Biochemist: The target is the Tat pathway signal sequence domain protein.

Target sequence: MRKSRLALSGAAAAGAIAISGLAAAPMASASAAASVTGSYAYYNSSTNVLTSRDTRVDGVSSVAQLRYVSNGTTYIATLTNSQGSGEQAQAQSSGLRGSVYVRACLNNRSAGTGVYGCSGWVATAA

Starting binder: MSDVSFEFEPGDPKVPGFVVIDSNGKAAYVVKDDDGIYRFKEREFSKDPEERQKEVDEFLKEF

In silico complex, binder last:
């Protein structure tokens, strides 16, 4: 089994990205949110944007996972946000179709936990 | 964007187009080069959210 990994490097000026769909939108059957203490994940099915937002000051990274099927294979994409409380990271996609599933998890990188503490999977559509 | 990571499992060989964006608007994406090899590239998109969204949408049309 092989993993593909994208690691992003860079220094950046402070700033928050305001995302229109971050507000508590009315439940459209297509978009989905999931949360656990310290981590909020959201998939906007209108824009195909997966968001991971860190919601607690504790040094633990927020994680959003997206489960999808491509060419008959089930994939889990993992977006890990270690930018600090109140910060978010996003991944926008194209080419996904049909049902997808989102969940929120944690990762305590300093303790070497890997992904843990996940919510249940919430169904949505790409 | 050392504070953001994005992984797939299993991650081979056909990856849908993704653009990953940190809280400061720095973005990275995976492209398939003409030789068939997937390569990771960083790109600075506009800091204006509306213009950045147009740039991301244009990039993702290829996928």
């Amino acid at each position: 089994m092989r993993k593909s990994r994208l690691a992003l490097s860079g220094a950046a000026a402070a700033g928050a990205i305001a995302i229109s769909g971050l507000a508590a939108a009315p439940m459209a059957s297509a978009s989905a949110a999931a949360s656990v203490t310290g981590s909020y994940a959201y998939y906007n099915s209108s824009t195909n944007v997966l968001t991971s937002r860190d919601t607690r000051v504790d040094g633990v990274s927020s994680v959003a996972q997206l489960r999808y099927v491509s060419n008959g294979t089930t994939y889990i994409a993992t977006l890990t946000n270690s930018q600090g409380s109140g910060e978010q990271a996003q991944a926008q996609s194209s080419g996904l179709r049909g049902s997808v599933y989102v969940r929120a998890c944690l990762n305590n990188r300093s303790a070497g936990t890997g992904v843990y503490g996940c919510s249940g999977w919430v169904a949505t559509a790409a | 964007m050392s504070d953001v990571s994005f992984e797939f499992e299993p991650g081979d060989p056909k990856v849908p187009g993704f653009v990953v964006i940190d809280s400061n608007g720095k973005a990275a994406y995976v492209v398939k080069d003409d030789d068939g090899i997937y390569r990771f590239k960083e790109r600075e998109f506009s800091k204006d959210p509306e213009e950045r969204q147009k740039e991301v949408d244009e990039f993702l049309k290829e996928f």

Structural biologist: All structures and binding outcomes here are computed predictions, not measurements.

Biochemist: What's the likely effect of the binder edits p.Met1Phe, p.Phe6His, p.Val20Asn and p.Arg52Leu? Phe6, in the first strand, packs against the target's Ala77, Thr78, Leu79 and Ala91; the others make little contact.

Structural biologist: Likely a large loss in binding, with no reliable pose. Polar replacements at 6 and 20 may suit that hydrophobic patch poorly. The starting binder remains our template.

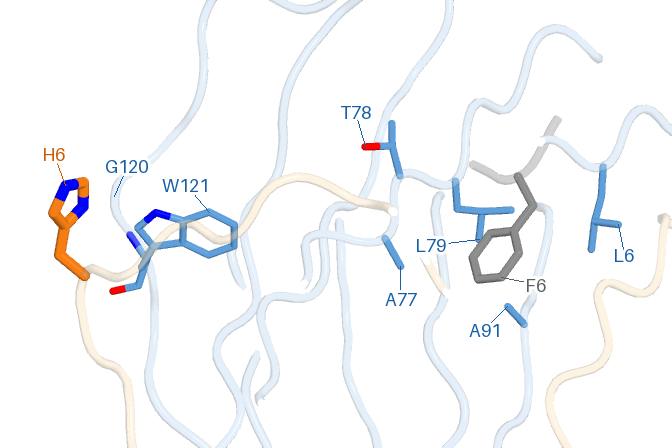
Edit p.Phe6His on the template's pose near target Ala77, Leu79 and Ala91, with the old side chain gray, the new orange and target residues blue. Here and below, any dashes link polar atoms that lie close in one sampled model; some don't hold up in repeat predictions, and the text doesn't count them.

Biochemist: Do p.Asp3Asn, p.Phe8Ala, p.Ile21Val and p.Asp22Pro impair binding? Asp3 and Ile21 make backbone hydrogen bonds to target Ser82 and Gln90, Phe8 covers target Ala77, and Asp22 is peripheral.

Structural biologist: Yes, predicted binding is impaired, and the pose is uncertain. Alanine offers less packing surface, and proline may distort the second strand.

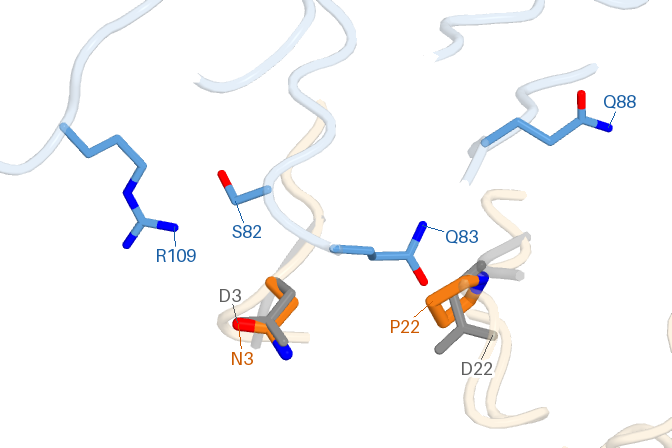
Edits p.Asp3Asn and p.Asp22Pro near target Ser82, Gln83 and Gln88.

Biochemist: Evaluate p.Asp12Glu and p.Pro16Tyr against the template. In this loop, Asp12's backbone bonds to target Tyr75, and Pro16 rests against target Tyr68 and Leu96.

Structural biologist: The design probably matches the template, which stays. Glu12 only grazes Tyr75 and Tyr16 finds no stable partner, so those loop contacts seem dispensable.

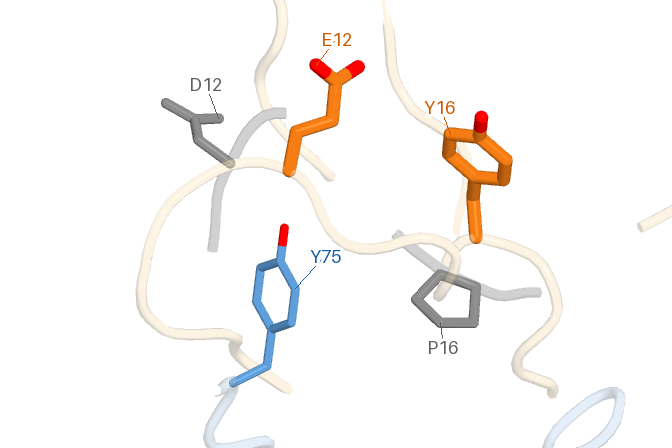
Edits p.Pro16Tyr and p.Asp12Glu with target Tyr75.

Biochemist: What should we expect from p.Phe6Ile and p.Gln53His? Phe6 sits on that hydrophobic patch, and Gln53, in the helix, hydrogen-bonds to target Gln92.

Structural biologist: Likely a large gain in binding, making this the template. His53 bonds to and packs against both Gln92 and target Thr47. Ile6 only brushes the patch, but its branched side chain favors strands. Either edit could be responsible.

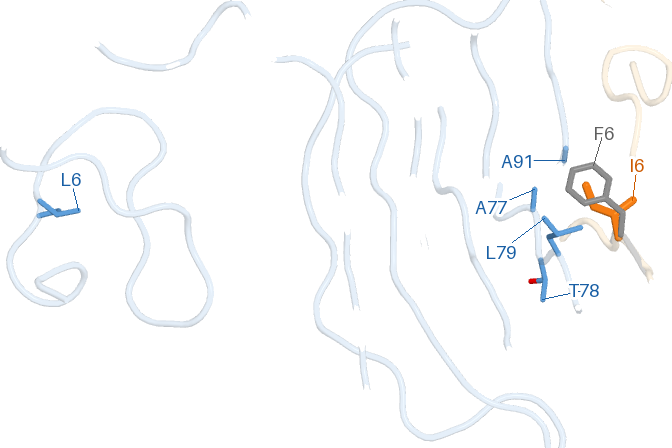
Edit p.Phe6Ile near target Ala77, Thr78, Leu79 and Ala91.

Biochemist: Is binding impaired by p.Glu7Asn, p.Phe8Leu, p.Phe18His and p.Leu60Met? On the target, Glu7 pairs with Thr78's backbone, Phe8 touches Ala77, Phe18 meets Tyr68 and Ser93, and Leu60 lies along Gln92 to Ser94.

Structural biologist: Yes, severely, the predictions say, and no dependable pose emerges. Asparagine is a poor strand former, and histidine may be too polar beside Tyr68.

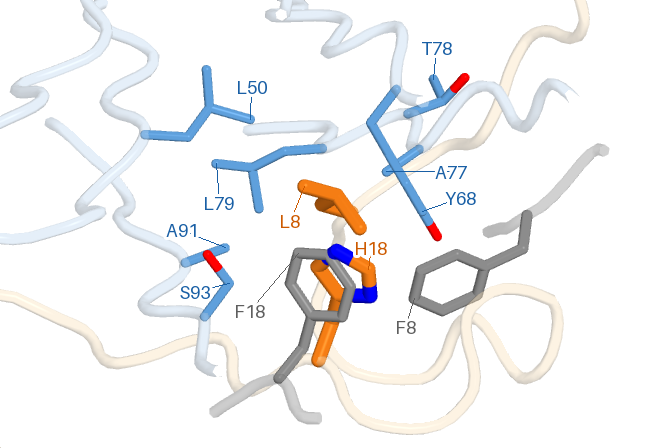
Edits p.Phe8Leu and p.Phe18His on the template's pose near target Tyr68, Ala77 and Ser93.

Biochemist: How does a design with p.Ser5Ile, p.Gly17Asn, p.His53Tyr and p.Val56Glu compare? Ser5 pairs with target Thr80, Gly17 skims target Ser94, and His53 and Val56 both contact target Gln92.

Structural biologist: It probably underperforms the template by far. Asn17 bonds to Ser94, but the binder shifts, and Tyr53 lies against target Ala16 to Ala18. Losing the helix's hold on Gln92 may be the cost.

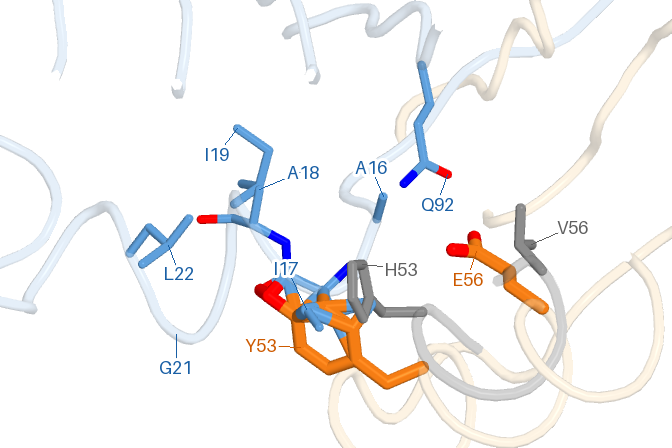
Edits p.His53Tyr and p.Val56Glu with target Ala16, Ile17, Ala18 and Gln92.

Biochemist: What's the likely effect of p.Glu9Ile and p.Asp22Phe? Glu9 pairs with target Ile76's backbone, while Asp22 hardly reaches target Gln83 and Gln88.

Structural biologist: Likely a large loss, without a trustworthy pose. Both swap an acid for a hydrophobic group, but the contacts don't explain the result.

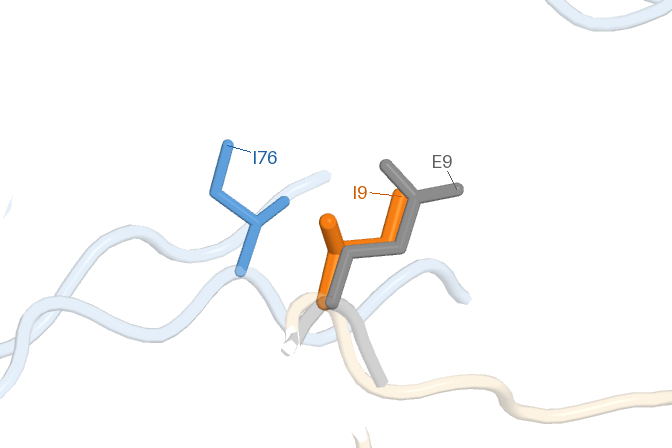
Edit p.Glu9Ile beside target Ile76.

Biochemist: Do p.Asp3Ser and p.Ser23Glu impair binding? Asp3 contacts target Ser82 and Gln83, and Ser23, just past the second strand, hydrogen-bonds to target Gln83, Glu87 and Gln88.

Structural biologist: Yes, predicted binding falls sharply. Ser3 preserves its contacts, whereas Glu23 loses them all. A longer, negative side chain beside Glu87 plausibly breaks that network.

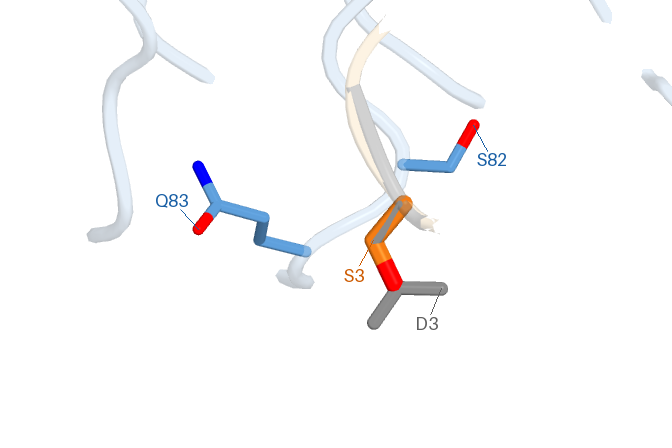
Edit p.Asp3Ser near target Ser82 and Gln83.

Biochemist: Evaluate p.Asp12Asn, p.Phe18Leu, p.Ile21Tyr and p.Val56Tyr. On the target, Asp12 now contacts Tyr68 and Tyr75, Phe18 meets Tyr68 and Ser93, Ile21 pairs with Gln90, and Val56 touches Gln92.

Structural biologist: This probably falls far below the template. Both new tyrosines gain contacts around Gln92, but the pose moves, and neither Asn12 nor Leu18 holds Tyr68. Added bulk may displace the binder while leucine underfills its site.

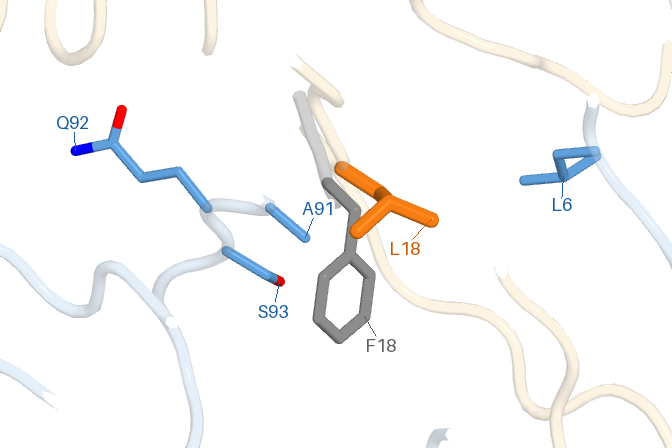
Edit p.Phe18Leu near target Leu6, Ala91, Gln92 and Ser93.

Biochemist: What might p.Val4Pro, p.Ser5Asp, p.Val19Thr and p.Asp57Gln do? Val4 packs against target Gln83 and Ala89, Ser5 and Val19 pair with target Thr80 and Gln92, and Asp57 makes little contact.

Structural biologist: Likely a large loss in binding, with no reliable placement. Proline and aspartate both disfavor strands, so the first strand's pairing may suffer.

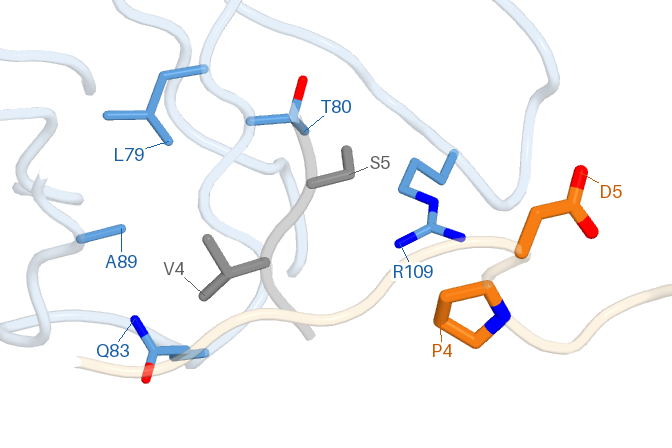
Edits p.Val4Pro and p.Ser5Asp on the template's pose near target Thr80, Gln83 and Ala89.

Biochemist: Would p.Ile6Leu, p.Asp12Lys, p.Val19Gln and p.Ile21Thr impair binding? Ile6 brushes target Leu79, Asp12 contacts target Tyr68 and Tyr75, and Val19 and Ile21 pair with target Gln92 and Gln90.

Structural biologist: Yes, a steep drop is predicted, and the pose is unresolved. Making 19 and 21 polar may destabilize the second strand.

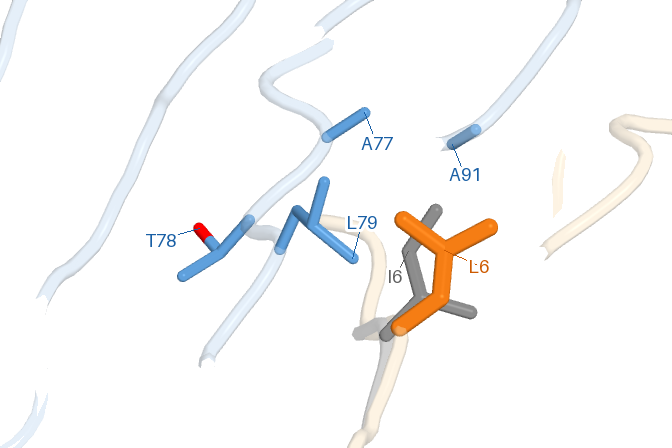
Edit p.Ile6Leu near target Ala77, Thr78, Leu79 and Ala91.

Biochemist: Weigh p.Ser5Glu, p.Glu9Asp, p.Pro10Leu and p.Leu60Ile against the template. On the target, Ser5 and Glu9 pair with Thr80 and Ile76, Pro10 rests on Tyr75, and Leu60 spans Gln92 to Ser94.

Structural biologist: The design probably does much worse. The binder shifts: Asp9 loses Ile76, Leu10 meets target Arg2 and Ser4, and Ile60 retains only Ser94. The first strand's end seems to come loose.

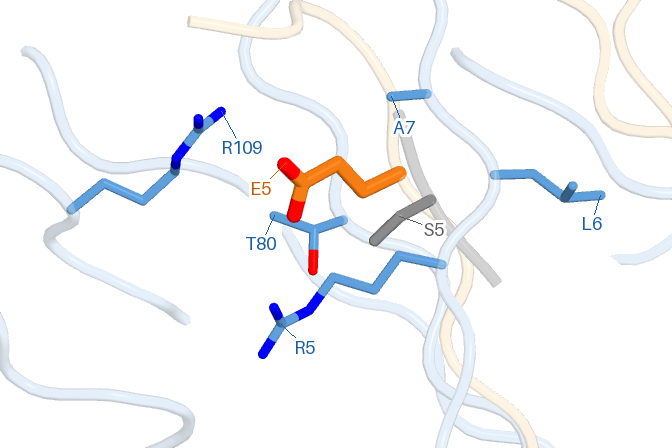
Edit p.Ser5Glu near target Ala7 and Thr80.

Biochemist: What's the likely effect of p.Asp3Gly, p.Asp12Pro, p.Phe18Trp and p.Phe63Gln? On the target, Asp3 contacts Ser82 and Gln83, Asp12 contacts Tyr68 and Tyr75, and Phe18 meets Tyr68 and Ser93. Phe63 has no steady partner.

Structural biologist: Likely a gain in binding, and this becomes the template. Trp18 spreads across target Leu66, Tyr68, Ala77, Ala91, Gln92, Ser93 and Leu96. Gly3 keeps the Ser82 bond, Pro12 and Gln63 make no lasting contact, and His53 loses some bonds. The larger ring plausibly fills a hydrophobic hollow, though no design isolates it.

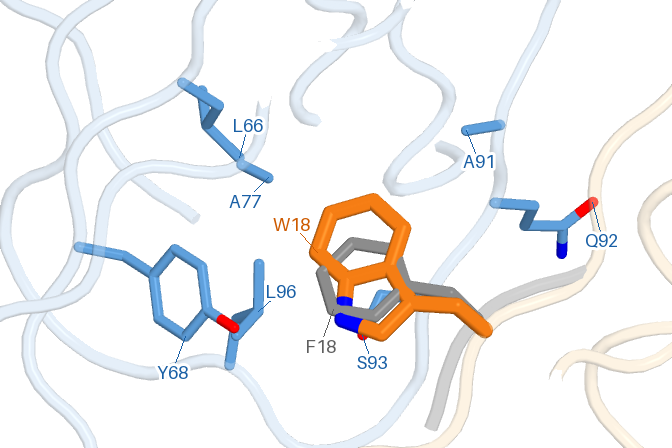
Edit p.Phe18Trp among target Leu66, Tyr68, Ala77, Ala91 and Leu96.

Biochemist: Do p.Gly3Asp, p.Trp18Phe, p.Val19Pro and p.Val56Ile impair binding? Gly3 bonds to target Ser82, Trp18 occupies that hollow, and Val19 and Val56 contact target Gln92.

Structural biologist: Yes, predicted binding is greatly impaired. Asp3 and Ile56 hold their contacts, but Phe18 reaches only target Tyr68, Ser93 and Leu96. Pro19 keeps a backbone bond to Gln92, yet lacks an amide hydrogen and may strain the strand.

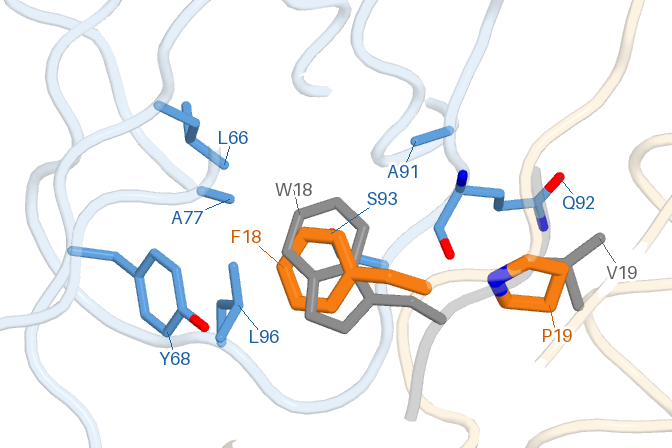
Edits p.Trp18Phe and p.Val19Pro near target Tyr68, Gln92, Ser93 and Leu96.

Biochemist: Evaluate p.Gly3Glu, p.Phe8Leu, p.Gly17Ile and p.Val20Ile. On the target, Gly3 and Gly17 bond to Ser82 and Ser93, Phe8 covers Ala77, and Val20 grazes Gln90 and Ala91.

Structural biologist: It probably matches the template, which we keep. Glu3 adds packing against target Ser82 and Gln83, Leu8 still covers Ala77, and both isoleucines make scant contact. Losing the Ser93 bond may be offset by His53 regaining bonds.

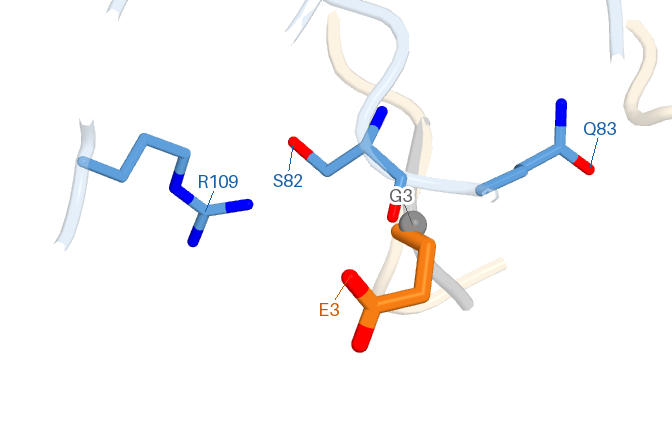
Edit p.Gly3Glu near target Ser82 and Gln83.

Biochemist: What should p.Pro13Gly, p.Val19Leu, p.Ile21Leu and p.Asp57Arg do? On the target, Pro13 rests on Tyr75, Val19 and Ile21 pair with Gln92 and Gln90, and Asp57 now bonds to Ser94.

Structural biologist: Likely a large loss in binding. The leucines keep their backbone pairing, but Gly13 leaves Tyr75 and Arg57 leaves Ser94. A floppier loop and the charge reversal could both contribute.

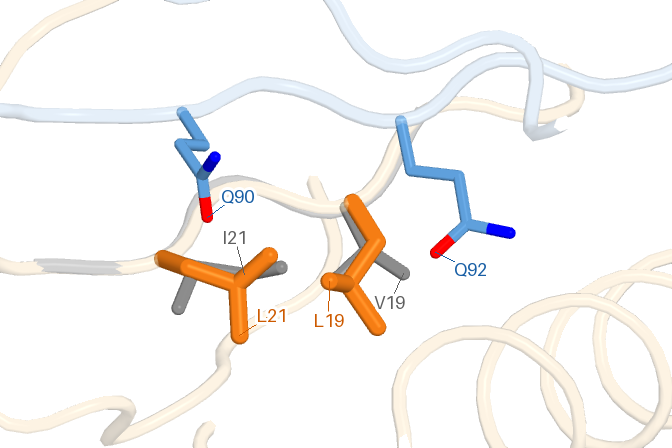
Edits p.Val19Leu and p.Ile21Leu beside target Gln90 and Gln92.

Biochemist: Is binding impaired by p.Gly3Asp, p.Asp22Ser, p.His53Gln and p.Val56Ile? On the target, Gly3 bonds to Ser82, Asp22 skims Gln83 and Gln88, His53 contacts Thr47 and Gln92, and Val56 touches Gln92.

Structural biologist: Yes, heavily, by prediction. Asp3 and Ser22 change little locally. Gln53 bonds to Gln92 but misses Thr47, Ile56 scarcely reaches Gln92, and the pose shifts, suggesting a poorly seated helix.

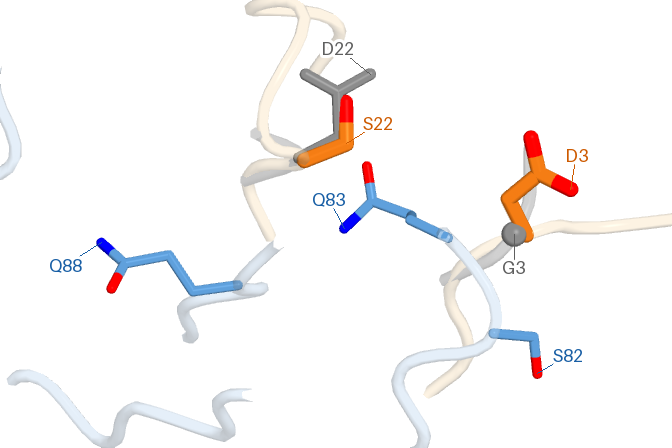
Edits p.Gly3Asp and p.Asp22Ser near target Ser82, Gln83 and Gln88.

Biochemist: Which design is best overall?

Structural biologist: The one carrying p.Asp3Gly, p.Phe6Ile, p.Asp12Pro, p.Phe18Trp, p.Gln53His and p.Phe63Gln. It is predicted to bind far better than the start, with a confidently modelled interface.

Final binder: MSGVSIEFEPGPPKVPGWVVIDSNGKAAYVVKDDDGIYRFKEREFSKDPEERHKEVDEFLKEQ

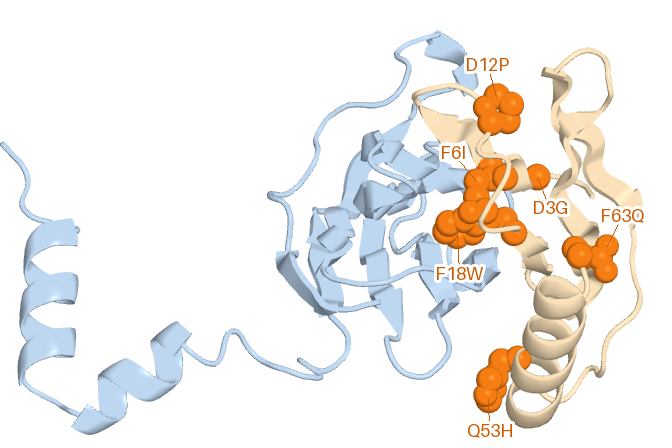
The final complex, with the target pale blue, the binder pale orange and side chains changed from the start as orange spheres.

Biochemist: What does this target want from a binder?

Structural biologist: The predictions favor backbone pairing along two target strands: binder positions 5, 7 and 9 with Thr80, Thr78 and Ile76, and 19 and 21 with Gln92 and Gln90. They favor hydrophobic side chains at 6 and 8, branched ones at 19 and 21, and tryptophan at 18 against target Leu66, Tyr68 and Leu96. A small, polar Ser23 suits target Gln83 and Glu87, and prolines at 10 and 13 suit target Tyr75. In the helix, they favor His53 by target Thr47, with Val56, Asp57 and Leu60 along target Gln92 to Ser94. Positions 3, 12 and 16 look more forgiving.

They disfavor proline within the strands, polar or smaller residues at 18, glutamate at 23, and bulk or charge at 56. Because the edits came in groups, each single-position preference remains an inference.